# An antibody against KhpA, substitution by substitution

Let's begin with the surface the antibody covers on KhpA, an RNA-binding protein from Verrucomicrobiae. It runs from the first helix, through a loop with a short helical turn, onto the neighbouring strands, mixing hydrophobic and charged side chains.

Here is the target: MQEFLEYVVVQLIKHPEGASVLHDQNGEKHLYRIRLHPDDAGRVIGRNGKTIGAIRSLAIASAQFHNIRVDVELEETEAS

And here is the starting Fv: VH: QVQLQESGPGLVKPSETLSLTCSVSGASLSGYSWIWIRQPAGKGLEWIGRFYDGRSPKYNPSLRSRVTMSVDTSKNQFSLKLTSVTAADTAVYYCARGRREIIGIPAFAYWGQGTLVTVSS VL: DIQMTQSPATLSASVGDRVSITCRASQSIYNYLAWYQQKPGKAPKLLIYKANKLESGVPSRFSGSGSGSEFTLTISSLQPDDFAIYYCQQHLDYPLTFGQGTKVEIK

Modelled complex:
């Protein structure tokens, strides 16, 4: 899942060195946080959140195939 | 075949500026992380800083007030300056290149052979 | 800053032994842990990145394991070429930090 999300995210961003996919597991529950360079957040969110929504849907569909419960979220970016 | 080579003065006087250059062959500077690391004799490794094209350099907070990295793309070189040096800055200095990664901060896949810099009066 | 602590500081072993080196991070670094080998007078060599991924050209007797804050480098059958100092390094967040090193020496 981490590598899948990395592959998807890299297609959307201009600053791959500033990005990462962070994986937390609590039992059968998996959380993937997407860390981004501030200049890339809009590209991953998309208009009205449609792009991040599509990424989340793909991750959930893949997880159901493997009987795994997942969630995907953007890591909160700091203010200046 | 990627190769990195450090160059610069081996002896620097206290309070002066240490200047080093890393010459790169076999790869362009763009699209990779470029790193300086140092190692005092018989001691561990200390990350100094990282350059990535199009981004502000990142420096070790312990050195940030004294360190500057720069790049010369026409010569395919990147450089380190460390000001106001003391005997504590005596070390072998390495340049390195990060692994090519899909995303994230890479581990250091390619290293120069290192150059000893001694700070002595 | 993320502090990296290695154990043991020195490990004495014989050719053919299975050896393990432990690295602990002061906070979770997920799987963003690298291992390096350094021989006297030489630059470090990358062995493992992202905790368990073997760098190209590294012998398969080297393996990495762990996640979160505890990691292990294992050499399944120690060879004469493997007597060296080993460093772990977190590559999650700046400043990038190394463990203090583990010397593997001949018994």
């Amino acid at each position: 899942m981490q590598e899948f999300l990395e592959y998807v995210v890299v297609q959307l961003i201009k600053h791959p060195e500033g990005a990462s996919v962070l994986h937390d597991q609590n039992g059968e529950k998996h959380l993937y946080r997407i860390r981004l360079h501030p200049d890339d957040a809009g590209r991953v969110i998309g208009r009205n959140g449609k792009t991040i929504g599509a990424i989340r849907s793909l991750a959930i569909a893949s997880a159901q195939f493997h009987n795994i419960r997942v969630d995907v979220e953007l890591e909160e970016t700091e203010a200046s | 075949q990627v190769q990195l080579q450090e160059s610069g003065p081996g002896l620097v006087k206290p309070s002066e500026t240490l200047s080093l250059t890393c010459s790169v062959s076999g790869a362009s500077l763009s699209g990779y992380s470029w790193i300086w690391i140092r190692q005092p004799a018989g001691k561990g490794l200390e990350w100094i800083g990282r350059f990535y094209d199009g981004r502000s350099p990142k420096y070790n907070p312990s050195l940030r007030s004294r360190v500057t990295m720069s790049v010369d793309t026409s010569k395919n070189q990147f450089s380190l300056k460390l000001t106001s040096v003391t005997a504590a800055d005596t070390a072998v200095y390495y340049c390195a290149r990060g692994r090519r990664e899909i995303i994230g901060i890479p581990a250091f896949a390619y290293w120069g052979q290192g150059t000893l810099v001694t700070v002595s009066s | 800053d993320i502090q990296m602590t290695q154990s043991p500081a020195t490990l004495s072993a014989s050719v053919g032994d299975r050896v393990s080196i432990t690295c602990r991070a002061s906070q979770s670094i997920y799987n963003y842990l690298a291992w390096y080998q350094q021989k006297p007078g030489k630059a470090p060599k990358l062995l493992i990145y992202k905790a368990n991924k073997l760098e190209s050209g590294v012998p398969s007797r080297f393996s990495g394991s762990g996640s979160g804050s505890e990691f292990t480098l294992t050499i399944s059958s120690l060879q004469p070429d493997d007597f060296a100092i080993y460093y772990c390094q977190q590559h999650l967040d700046y400043p990038l930090t190394f463990g203090q090193g583990t010397k593997v020496e001949i018994k």

Numbering is sequential along each chain, and antibody residues are labelled heavy or light. Every structure and outcome we discuss is computed, not measured at the bench. Each mutant is built on the best design so far, the incumbent, and compared with it.

## 1. Heavy Ile105→Val and light Tyr30→Asn

Heavy Ile105 only grazes target Glu17, while light Tyr30 rests against target Leu22 and Asp24. This mutant is a weaker predicted binder than the start. Heavy Val105 still grazes Glu17; light Asn30 keeps Leu22 and hydrogen-bonds to the target's His23 backbone, but loses Asp24. The missing ring may be the cost, though either substitution could be responsible.

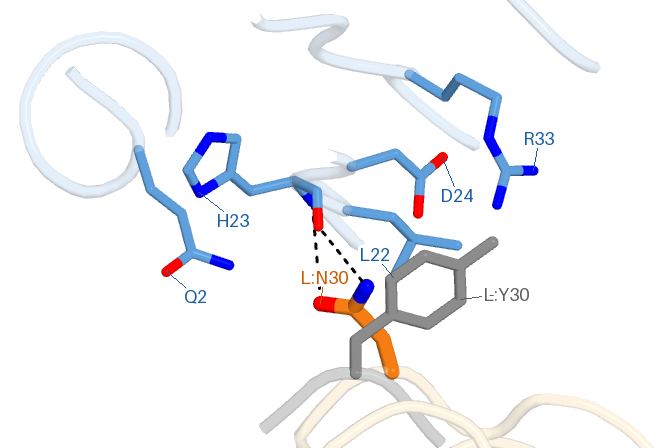
Light Tyr30→Asn near target Leu22, His23 and Asp24, with the old side chain gray, the new one orange and target residues blue. Throughout, dashed lines are the polar contacts of just the one model drawn; the discussion ignores those that don't recur across predictions.

## 2. Light Tyr30→His

Now only light Tyr30 changes, the ring lying on target Leu22 and Asp24. Introducing histidine is expected to lower binding. No reliable pose emerges, so we can only infer that a smaller, more polar ring covers this strand less well.

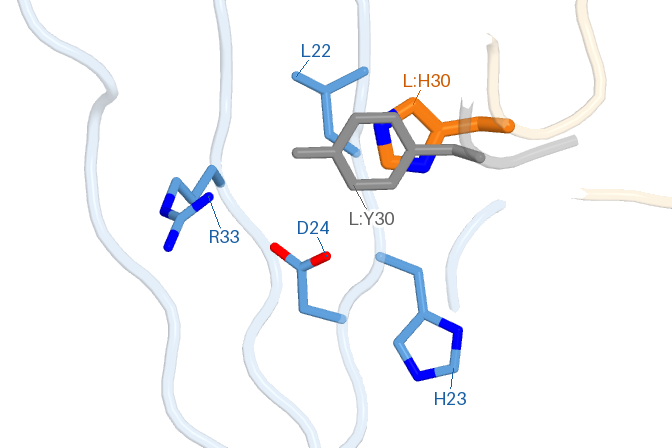
Light Tyr30→His beside target Leu22 and Asp24.

## 3. Heavy Gly104→Arg and light Asn31→His

Heavy Gly104 makes backbone-to-backbone hydrogen bonds with target Pro16 and Ala19, and light Asn31 hydrogen-bonds to target Gln2. In the model, the pair appears to impair binding severely. The complex cannot be placed with confidence. Backbones this close may leave no room for arginine, but the histidine could also contribute.

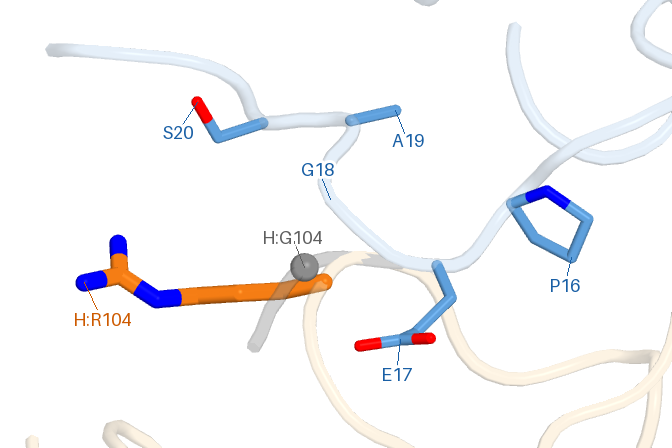
Heavy Gly104→Arg among target Pro16, Glu17 and Ala19.

## 4. Heavy Arg100→Glu and light Leu92→Val

Heavy Arg100 has no lasting target contact, and light Leu92 just brushes target Leu22 and Arg35. This mutant is a stronger predicted binder and becomes the incumbent.

Heavy Glu100 also makes no steady contact, while light Val92 gains a backbone hydrogen bond to Arg35. Target Glu17 changes partners, gaining a salt bridge from heavy Arg55 and losing its bonds to heavy Arg50 and light Tyr94. Valine may let its loop settle closer, but we cannot divide the credit.

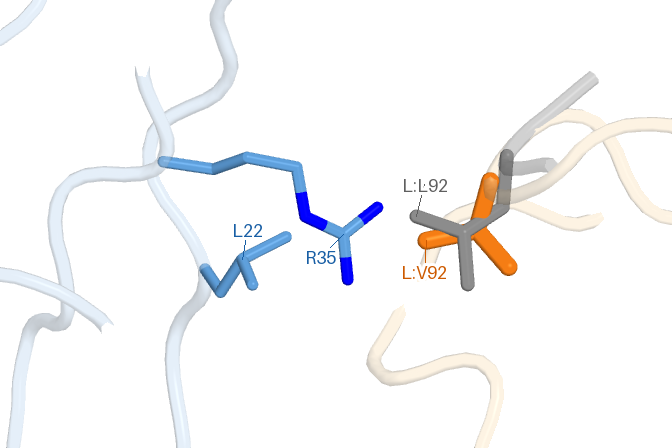
Light Leu92→Val beside target Leu22 and Arg35.

## 5. Heavy Ile105→Phe

In this incumbent, heavy Ile105 makes no steady contact with the target. Phenylalanine is predicted to lower binding. The ring merely skims target Glu17, and contacts appear elsewhere, including heavy Tyr52 against target Pro16. These don't explain the loss; perhaps isoleucine helps shape the loop.

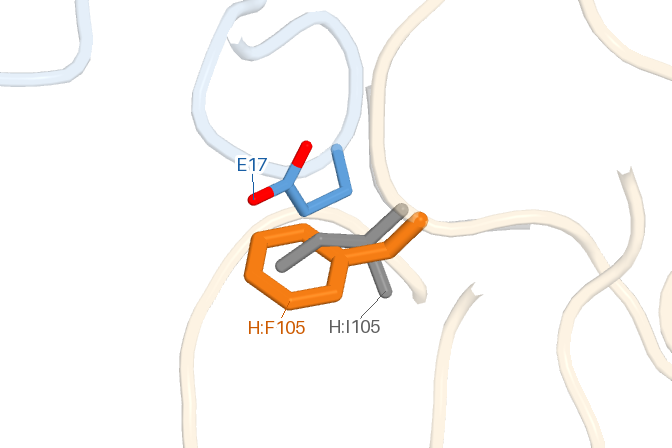
Heavy Ile105→Phe near target Glu17.

## 6. Light Tyr30→His and light Val92→Tyr

Light Tyr30 covers target Leu22 and Asp24, and light Val92 has its backbone bond to target Arg35. Together the substitutions appear to impair modelled binding. Light Tyr92 packs against Arg35 and hydrogen-bonds to it, but light His30 misses Asp24, and light Tyr32 loses its bond to the target's Val21 backbone. Histidine was already unfavorable alone, so we cannot convict the new tyrosine.

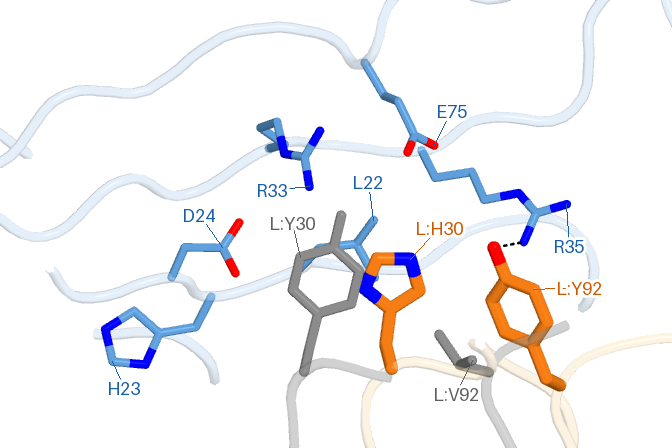
Light Tyr30→His and light Val92→Tyr with target Leu22, Asp24 and Arg35.

## 7. Heavy Gly104→Met

We return to heavy Gly104 and its backbone bonds to target Pro16 and Ala19. The methionine mutant is a far weaker predicted binder, with no trustworthy pose. Since nothing else changes, this position is responsible. As with arginine, a long side chain probably prevents the close approach, or disfavors a backbone shape that glycine allows.

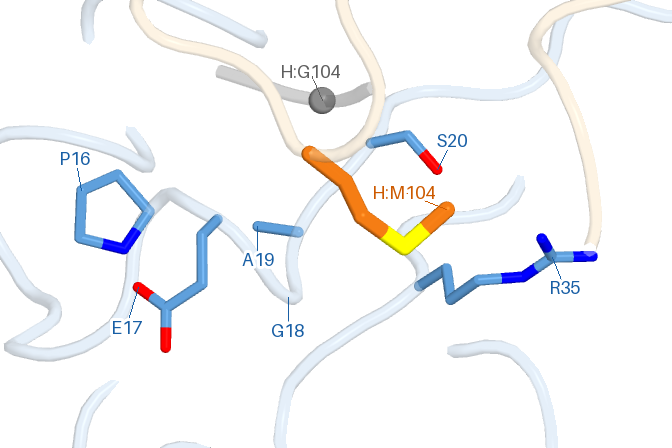
Heavy Gly104→Met among target Pro16, Ala19 and Ser20.

## 8. Light Tyr30→Val and light Tyr32→Ile

Light Tyr30 lies on target Leu22 and Asp24. Light Tyr32 also packs against Leu22, and hydrogen-bonds to target Gln2 and the Val21 backbone. Replacing both is expected to lower binding sharply. The model finds no convincing arrangement. These branched side chains offer neither a broad ring nor a hydroxyl, so hydrophobicity alone seems insufficient.

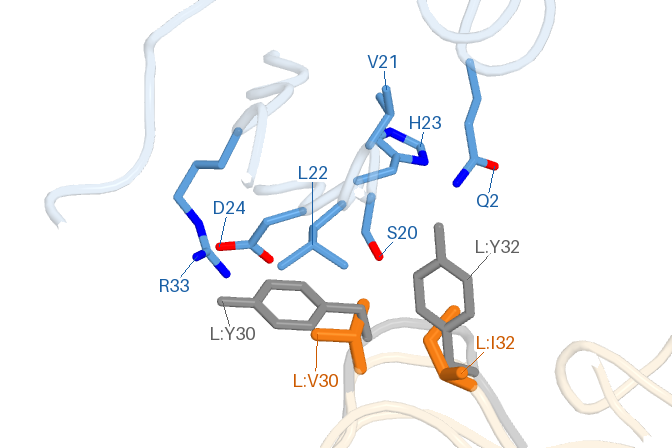
Light Tyr30→Val and light Tyr32→Ile near target Gln2, Val21, Leu22 and Asp24.

## 9. Heavy Arg55→Gln and heavy Ile103→Ser

Heavy Arg55 hydrogen-bonds to target His15 and the Lys14 backbone, packs on His15 and Glu17, and forms a salt bridge with Glu17. Heavy Ile103 sits against target Glu6, Pro16, Ala19 and Ser20. The pair appears to leave predicted binding about unchanged, and the incumbent stays.

Heavy Gln55 hydrogen-bonds to His15 and Glu17, while heavy Ser103 keeps only Pro16 and Ala19. Either both changes are tolerated, or one offsets the other.

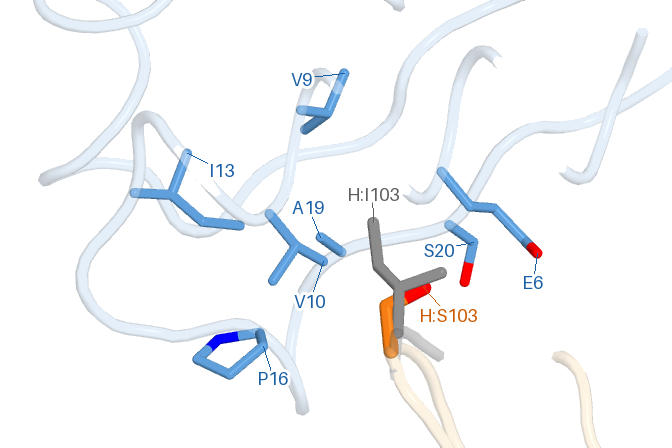
Heavy Ile103→Ser among target Glu6, Pro16, Ala19 and Ser20.

## 10. Heavy Ile102→Pro and light Asp93→Glu

Heavy Ile102 leans on target Glu6 and Tyr7, and light Asp93 forms a salt bridge with target Arg35. This mutant is a stronger predicted binder, so both substitutions carry forward.

Heavy Pro102 now packs against target Val10. Light Glu93 has no steady contact, and heavy Glu101 comes near the like-charged target Glu6. The contacts hardly explain a gain; proline may stiffen the loop in a useful shape, but it isn't tested alone.

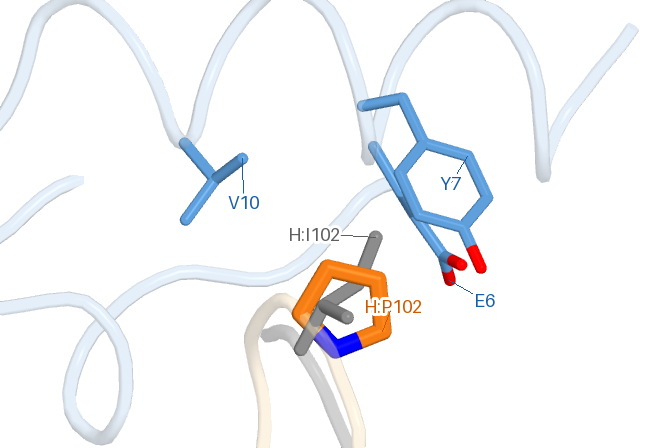
Heavy Ile102→Pro against target Glu6, Tyr7 and Val10.

## 11. Heavy Pro102→Leu and light Tyr30→Asn

Heavy Pro102 touches target Val10, and light Tyr30 spans target Leu22 and Asp24. Introducing these two is predicted to lower binding greatly. Heavy Leu102 shifts to target Tyr7. Light Asn30 keeps Leu22 and hydrogen-bonds to Asp24 and the His23 backbone. Those extra bonds apparently cannot make up for losing the proline, the aromatic ring, or both.

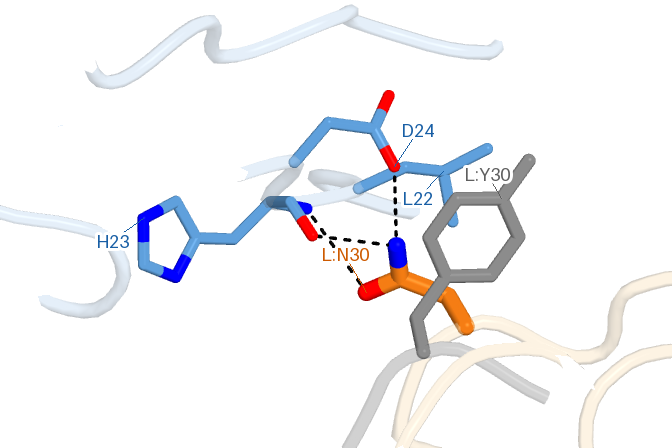
Light Tyr30→Asn beside target Leu22, His23 and Asp24.

## 12. Heavy Tyr52→Lys

Heavy Tyr52 packs against target Glu17. Lysine appears to impair computed binding severely. Despite its opposite charge, it scarcely reaches the glutamate, and heavy Arg55 loses its packing there too. This spot seems to need a flat supporting ring more than another positive charge.

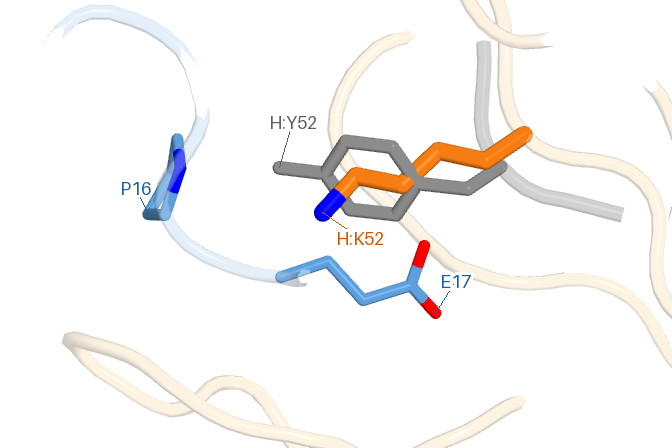
Heavy Tyr52→Lys near target Pro16 and Glu17.

## 13. Heavy Arg55→Glu

Heavy Arg55 hydrogen-bonds to target His15, packs on His15 and Glu17, and forms a salt bridge with Glu17. The charge-reversed mutant is a stronger predicted binder and takes over as incumbent.

Heavy Glu55 keeps both interactions with His15 and releases Glu17, which regains heavy Arg50 and light Tyr94. Heavy Glu101 no longer crowds target Glu6. Plausibly, the two arginines were competing for one carboxylate. But those Glu17 contacts also return in some weaker mutants, so they cannot be the whole explanation.

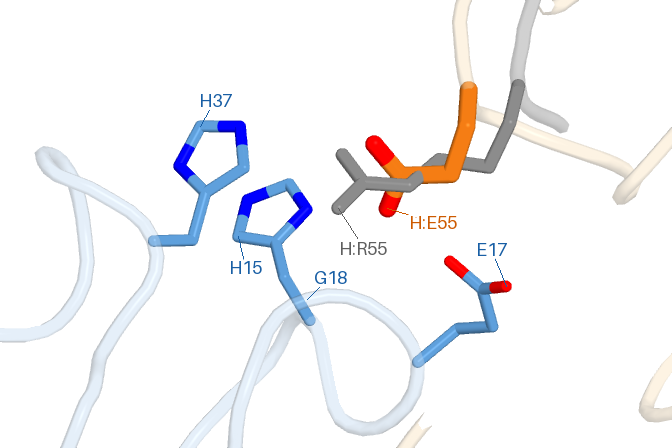
Heavy Arg55→Glu beside target His15 and Glu17.

## 14. Heavy Pro102→Val and light Tyr94→Lys

Heavy Pro102 now rests on target Tyr7 and Val10, while light Tyr94 packs against target Glu17 and hydrogen-bonds to it. The two substitutions are expected to lower binding substantially. Heavy Val102 touches target Glu6 and Val10, and light Lys94 finds no steady partner. Again a lysine fails to engage Glu17, though losing proline may matter too.

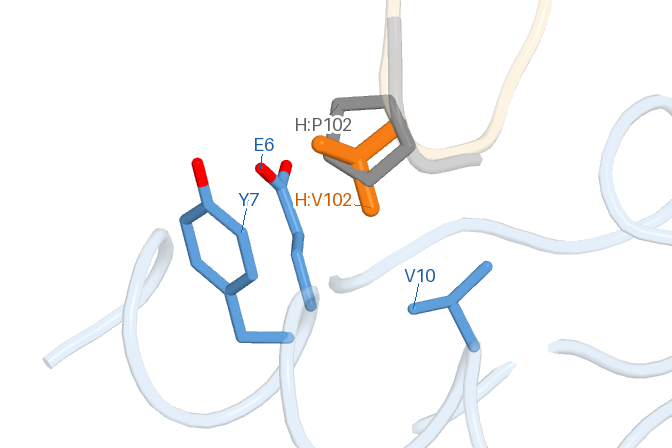
Heavy Pro102→Val against target Glu6, Tyr7 and Val10.

## 15. Heavy Arg50→Ile and light Tyr30→Asp

Heavy Arg50 holds the salt bridge to target Glu17, and light Tyr30 covers target Leu22 and Asp24. This pair appears to impair predicted binding drastically, leaving no dependable pose. Isoleucine cannot form the bridge, and aspartate would bring negative charge near Asp24. Either could account for it.

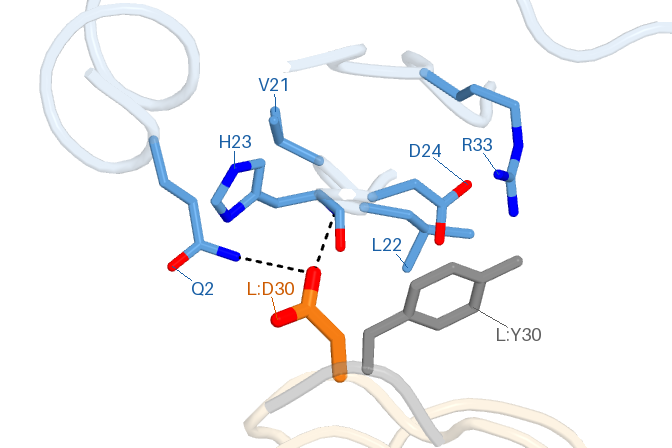
Light Tyr30→Asp near target Leu22 and Asp24.

## What the target asks for

The best design is mutant 13, carrying heavy Arg55→Glu, Arg100→Glu and Ile102→Pro, with light Leu92→Val and Asp93→Glu. Its modelled interface is confident, and its predicted binding is far better than the start's.

Here is its sequence: VH: QVQLQESGPGLVKPSETLSLTCSVSGASLSGYSWIWIRQPAGKGLEWIGRFYDGESPKYNPSLRSRVTMSVDTSKNQFSLKLTSVTAADTAVYYCARGREEPIGIPAFAYWGQGTLVTVSS VL: DIQMTQSPATLSASVGDRVSITCRASQSIYNYLAWYQQKPGKAPKLLIYKANKLESGVPSRFSGSGSGSEFTLTISSLQPDDFAIYYCQQHVEYPLTFGQGTKVEIK

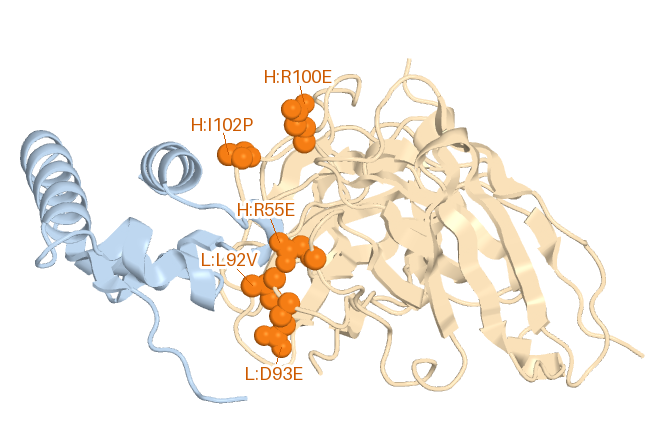
The final complex, with the target pale blue, the binder pale orange and side chains that differ from the start as orange spheres.

The predictions favor glycine at heavy 104, bonding to the target's Pro16 and Ala19 backbone, and tyrosines at light 30 and 32 along the strand carrying target Leu22. Around target Glu17 they favor one arginine, at heavy 50, supported by tyrosines at heavy 52 and light 94, with glutamate at heavy 55 facing target His15. Proline at heavy 102, against target Tyr7 and Val10, and valine at light 92, beside target Arg35, also look useful, though each arrives with another substitution.

Avoid long side chains at heavy 104, phenylalanine at heavy 105, smaller replacements for light Tyr30, and trading the rings around target Glu17 for lysine. In these models, close fit tends to count for more than an added charge or hydrogen bond.